# Mutational analysis of a nanobody designed against an RNase H family protein

Target, an RNase H family protein from Lactobacillaceae: MIKLYTDAGINTNQNIAAISYYIDDNENQYEHSENVKSESNHYLEFLALKKALEYLKDKHSNDILLIFTDSKILYDSINKNYAKSFQNILDEIMALLKDYPDYFIKEIRDKQNNHAHMLVHKQIYSKYK

Starting nanobody (VHH, 122 residues): QVQLQESGGGLVQPGGSLRLSCSASGSSISKYSMGWYRQALGKQRELVANIFTDGDTIYIDSVKGRFTISRDNAKNMVYLQMNSLKPEDTAVYFCNAENLFTPPWERLPNYWGQGTQVTVSS

The site combined hydrophobic strand residues of the target (Ile64, Leu66, Phe68, Phe104), charged strand residues (Lys3, Asp24, Lys106) and a helical stretch from Gln112 to Met118. In the starting design, the nanobody's CDR2 and framework lay against the strands, while CDR3 reached both strands and helix. Numbering is sequential along each chain and follows no antibody scheme.

All structures were predicted, and changes in binding were scored computationally rather than measured. Each step mutated the best nanobody so far, called the reference, and was compared with it.

## 1. Phe52→Tyr and Pro103→Asn

Combining Phe52→Tyr in CDR2 with Pro103→Asn in CDR3 gave a design far inferior by the score, and neither was kept. Phe52 had rested against target Leu66, Phe68 and Lys106, and Pro103 against target Asn114. The variant could not be placed reliably. A hydroxyl in a hydrophobic patch or a looser loop could have been responsible, but the mutations were not separated.

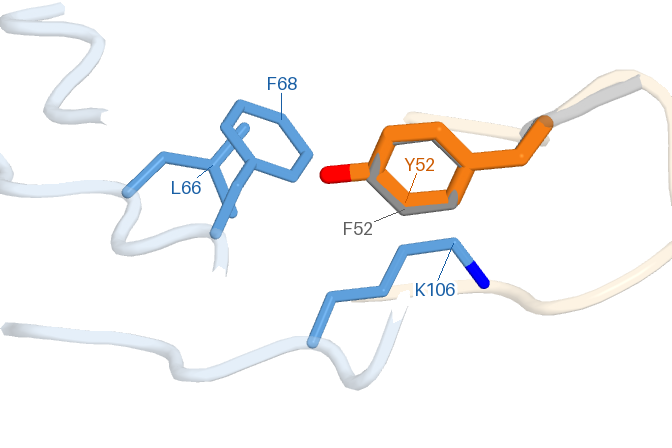
Phe52→Tyr overlaid on the reference pose, with the old side chain gray, the new one orange and target Leu66, Phe68 and Lys106 blue. Each close-up shows one of several predicted models, with close polar atoms joined by dashes; the discussion ignores those that don't recur across predictions.

## 2. Thr102→Pro

Thr102→Pro in CDR3 was superior by the score and became the reference. Both residues only grazed target Asn114, but the neighboring binder residue Phe101 gained packing against target Tyr5. Proline restricts the backbone, so it may have held the loop in a shape that presented Phe101 better.

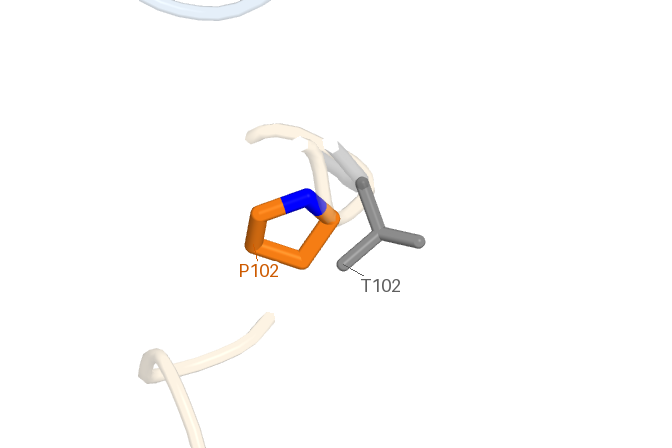
Thr102→Pro, with no target residue near enough to draw.

## 3. Leu100→Met

With Leu100→Met in CDR3, the design was far superior by the score, and the mutation was carried forward. Methionine preserved leucine's packing against target Lys3 and Phe68 and its backbone hydrogen bond to Tyr5, and also reached target Leu66. Binder Glu98 gained packing against target Lys3. The flexible, unbranched side chain probably fitted this hydrophobic surface more closely.

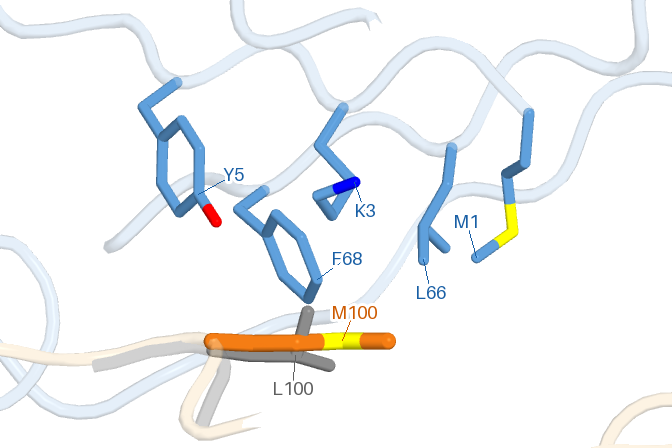
Leu100→Met with target Met1, Lys3, Tyr5, Leu66 and Phe68.

## 4. Arg107→Asp

The CDR3 charge reversal Arg107→Asp proved far inferior by the score and was discarded. In the reference, arginine only brushed target Gln29; aspartate found no stable partner, and the nanobody shifted on the target. Arg107 had formed a salt bridge with target Asp24 in the starting design, so repulsion from that carboxylate was a plausible cause.

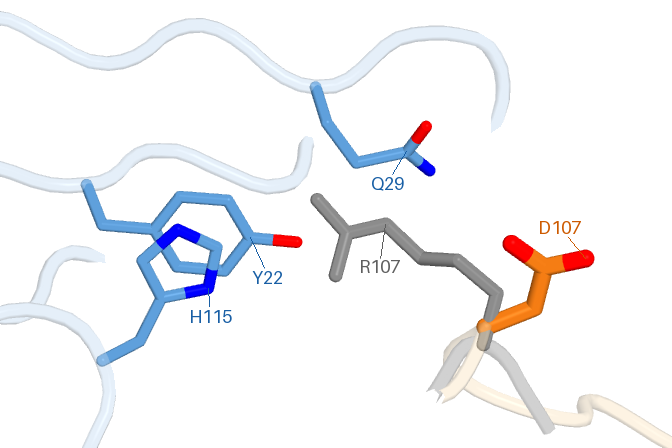
Arg107→Asp with target Tyr22, Gln29 and His115.

## 5. Tyr59→Lys

Tyr59→Lys in CDR2 left the score essentially unchanged, and the reference stood. Either side chain made only marginal contact with target Phe104, although binder Ile58 gained packing against target Leu66. Tolerance of such different chemistry suggested a peripheral position.

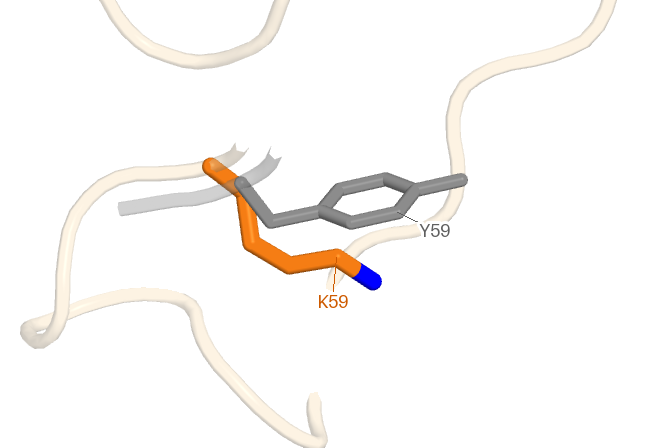
Tyr59→Lys, with no target residue within drawing range.

## 6. Ile58→Pro and Pro104→Ser

Together, Ile58→Pro in CDR2 and Pro104→Ser in CDR3 were far inferior by the score and were dropped. Ile58 had lain against target Phe104, and binder Pro104 against target Asn114, His115 and Met118. No dependable binding arrangement was predicted. Proline may have distorted CDR2, or serine may have given up packing and rigidity at the helix; their shares remained unknown.

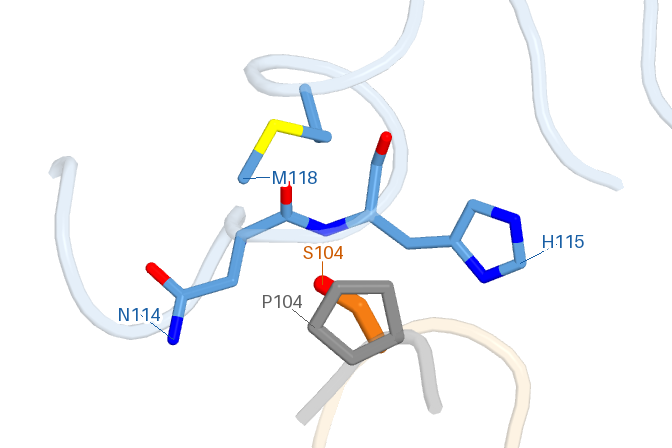
Pro104→Ser with target Asn114, His115 and Met118.

## 7. Phe101→Leu

Phe101→Leu in CDR3 was inferior by the score, so phenylalanine stayed. Its ring had contacted target Tyr5, Phe68, Ile108 and Gln112, and leucine retained all but Tyr5. The smaller aliphatic side chain apparently could not span this partly aromatic patch.

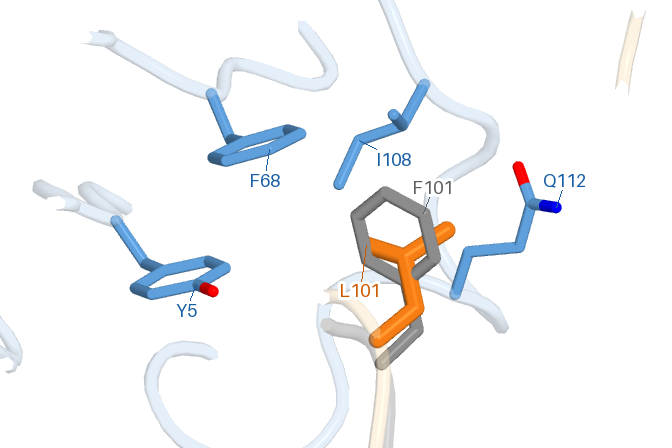
Phe101→Leu with target Tyr5, Phe68, Ile108 and Gln112.

## 8. Phe52→Glu

The CDR2 mutation Phe52→Glu yielded a variant far inferior by the score, which was set aside. Phenylalanine had covered target Leu66, Phe68 and Lys106, whereas the variant's position on the target was uncertain. Glutamate could in principle pair with the lysine, but burying a charge against the hydrophobic residues probably cost more.

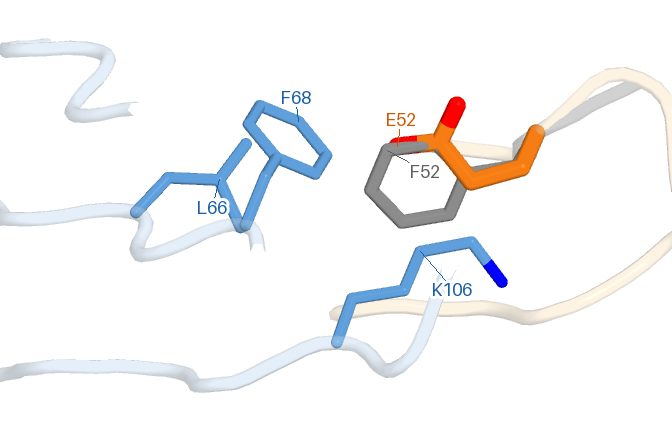
Phe52→Glu overlaid on the reference pose, with target Leu66, Phe68 and Lys106.

## 9. Trp105→Tyr

Trp105→Tyr in CDR3 came out superior by the score and was adopted. Tryptophan had held no consistent target contact in the reference. Tyrosine hydrogen-bonded to target Glu31 and packed against Glu31, His115 and Met118. Its smaller ring seemed to fit beside the helix while offering a hydroxyl to the strand carboxylate.

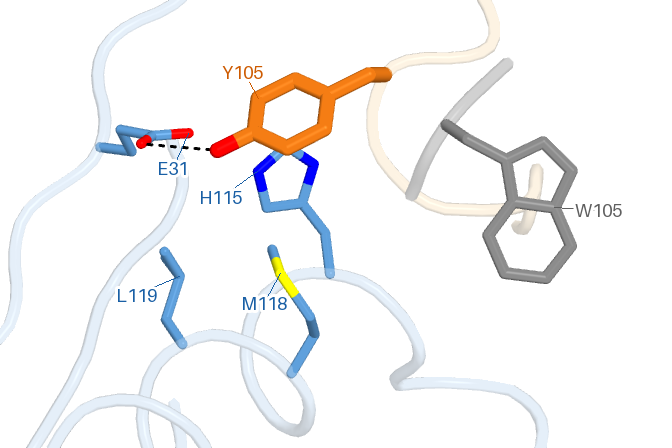
Trp105→Tyr with target Glu31, His115, Met118 and Leu119.

## 10. Pro102→His

Introducing Pro102→His into CDR3 made the design far inferior by the score, and proline was retained. Proline had only skimmed target Asn114, yet the histidine variant could not be positioned with confidence. Direct contacts did not explain so large an effect, which was consistent with a role for proline in shaping the loop.

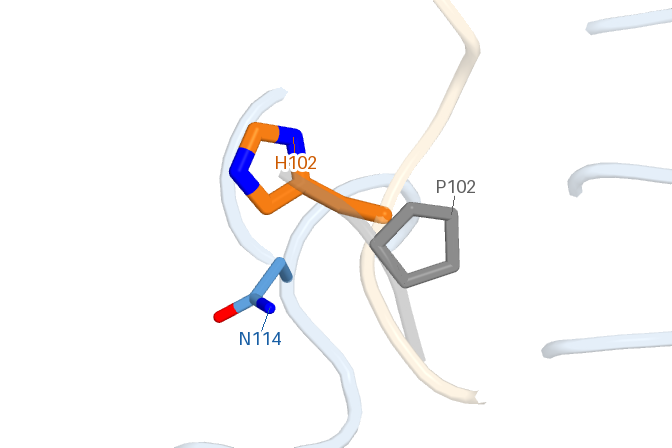
Pro102→His overlaid on the reference pose, with target Asn114.

## 11. Tyr59→Phe and Asn99→Asp

The pairing of Tyr59→Phe in CDR2 with Asn99→Asp in CDR3 was superior by the score, and both entered the reference. Binder position 59 still only grazed target Phe104, and position 99 had no persistent target contact before or after. Binder Arg107 gained packing against target Asp24. The benefit was presumably indirect and could not be assigned to either mutation.

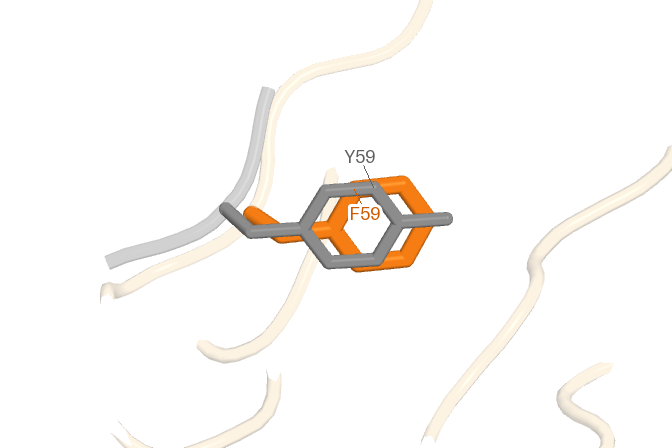
Tyr59→Phe, with no target residue close enough to show.

## 12. Phe101→Ile

Phe101→Ile in CDR3 was far inferior by the score and was not kept. In this reference, Phe101 packed against target Tyr5, Phe68, Ile108 and Gln112 and made a backbone hydrogen bond to Asn114. Isoleucine kept only Gln112, and binder Tyr105 lost its contacts with target Glu31 and His115. The short, β-branched side chain appeared to unsettle the wider loop.

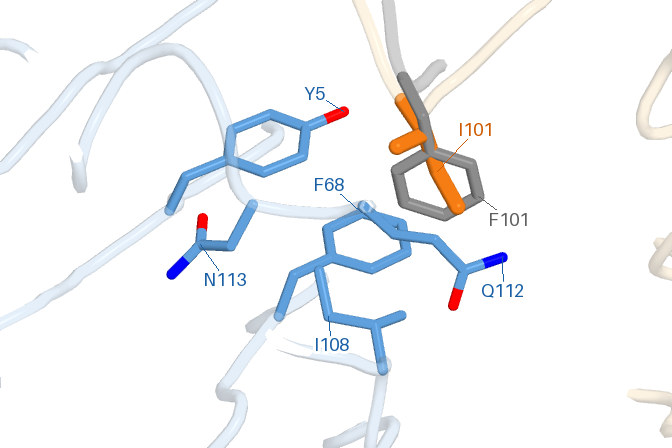
Phe101→Ile with target Tyr5, Phe68, Ile108, Gln112 and Asn113.

## 13. Asp56→Glu

After Asp56→Glu in CDR2, the design was inferior by the score, and aspartate remained. Both residues formed a salt bridge with target Lys106, so the contacts did not account for the difference. The longer side chain may have been harder to hold in a favorable geometry.

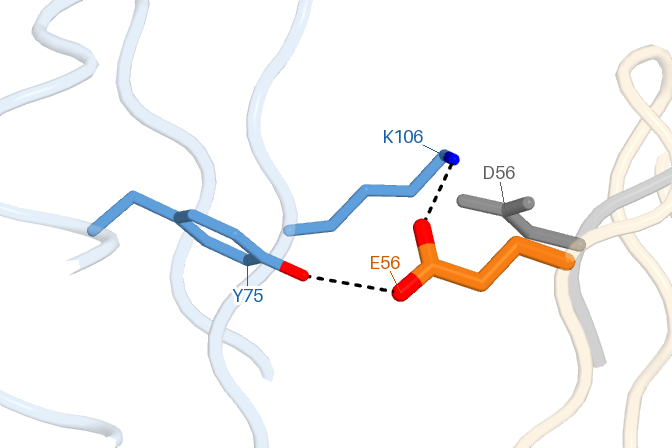
Asp56→Glu with target Tyr75 and Lys106.

## 14. Phe101→Leu

Phe101→Leu, repeated in the CDR3 of the updated reference, was far inferior by the score and was discarded. Leucine contacted target Ile108 and Gln112 but lost Tyr5, Phe68 and the backbone bond to Asn114. Binder Pro104 also left target His115, and binder Tyr105 lost its hydrogen bond to target Glu31. The larger penalty than in step 7 suggested that more of the loop now depended on the ring.

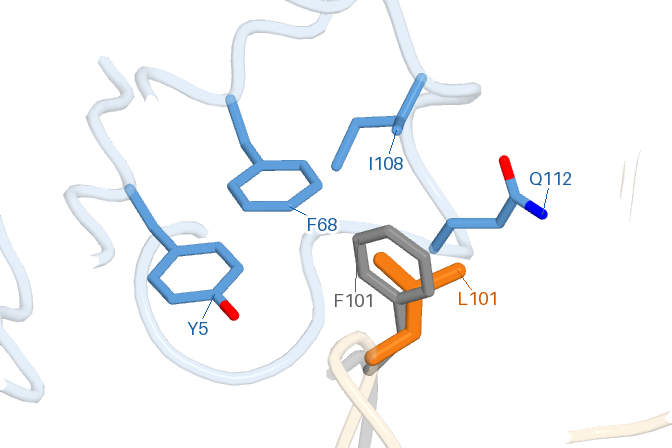
Phe101→Leu beside target Tyr5, Phe68, Ile108 and Gln112.

## 15. Phe101→Met

The CDR3 variant Phe101→Met ranked far inferior by the score, leaving the reference unchanged. Of phenylalanine's contacts, only a light touch on target Tyr5 survived. Binder Pro102 now met target Tyr5 and Tyr22, binder Pro103 met Tyr22, and binder Pro104 lost target Asn114 and His115. Without the ring, the loop seemed to slide from the helix toward the strands, and the new contacts did not compensate.

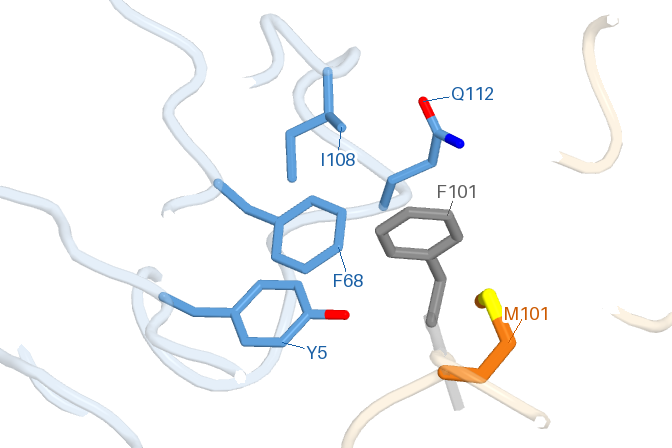
Phe101→Met with target Tyr5, Phe68, Ile108 and Gln112.

## 16. Tyr105→Asp and Arg107→Ser

Tyr105→Asp and Arg107→Ser, both in CDR3, were jointly far inferior by the score and were rejected. Tyr105 had engaged target Glu31, His115 and Met118, while Arg107 had a salt bridge to target Asp24 and packed against it and Gln29. The prediction gave no reliable placement. Lost packing and a more negative loop facing acidic residues were plausible causes, though neither mutation was tested alone.

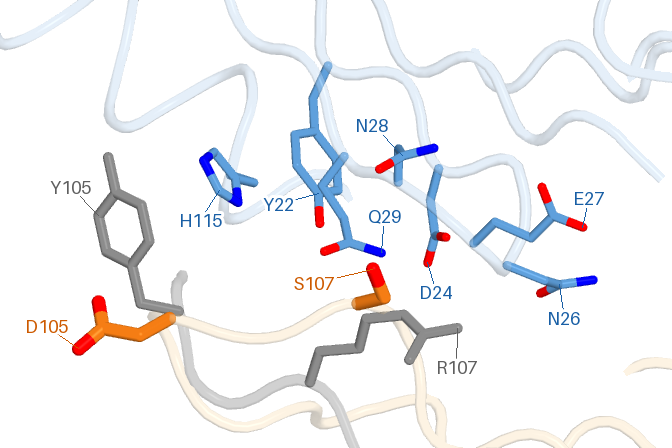
Tyr105→Asp and Arg107→Ser overlaid on the reference pose, with target residues including Tyr22, Asp24, Gln29 and His115.

## 17. Tyr105→Phe

Tyr105→Phe in CDR3 was inferior by the score, and tyrosine was kept. Without the hydroxyl, the hydrogen bond to target Glu31 disappeared, and the ring's packing dwindled to a faint contact with target His115. Binder Arg107 also lost packing against target Asp24. The hydrogen bond therefore probably helped seat the ring.

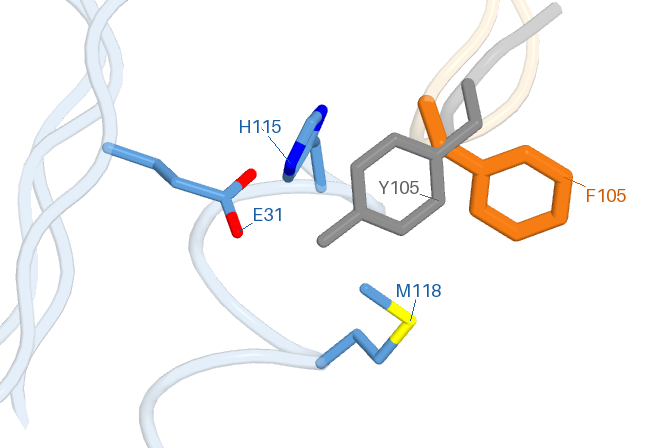
Tyr105→Phe with target Glu31, His115 and Met118.

## Final design and target preferences

The best design came from step 11 and carried Tyr59→Phe, Asn99→Asp, Leu100→Met, Thr102→Pro and Trp105→Tyr. It was far superior to the start by the score, and its interface was predicted with confidence.

Final nanobody: QVQLQESGGGLVQPGGSLRLSCSASGSSISKYSMGWYRQALGKQRELVANIFTDGDTIFIDSVKGRFTISRDNAKNMVYLQMNSLKPEDTAVYFCNAEDMFPPPYERLPNYWGQGTQVTVSS

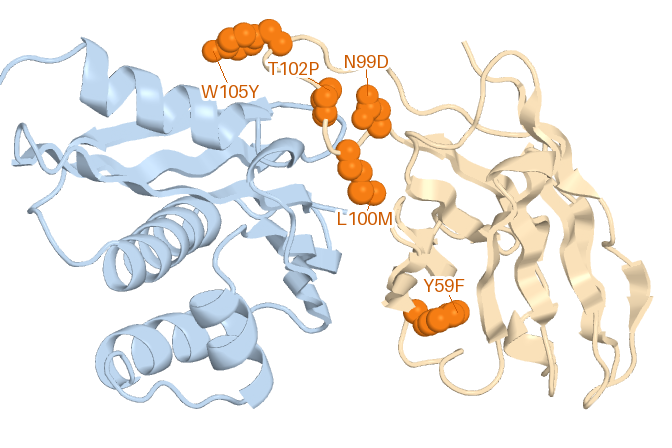
The final complex, with the target pale blue, the nanobody pale orange and side chains that differ from the start as orange spheres.

The predictions favored hydrophobic coverage of target Leu66 and Phe68 by binder Phe52 and a flexible Met100, with the aromatic Phe101 extending from target Tyr5 to Gln112. They also favored binder Pro102, probably for loop shape, and Tyr105, whose hydroxyl bonded to target Glu31 while its ring joined binder Pro104 on the helix. Complementary charges completed the modelled interface: binder Asp54 and Asp56 at target Lys106, binder Glu98 at target Lys3, and binder Arg107 at target Asp24.

Binder position 59 appeared tolerant. Elsewhere in the binder, the predictions disfavored acidic residues at 52 or 107, a longer acid at 56, nonaromatic hydrophobic residues at 101, histidine at 102 and removal of the hydroxyl at 105.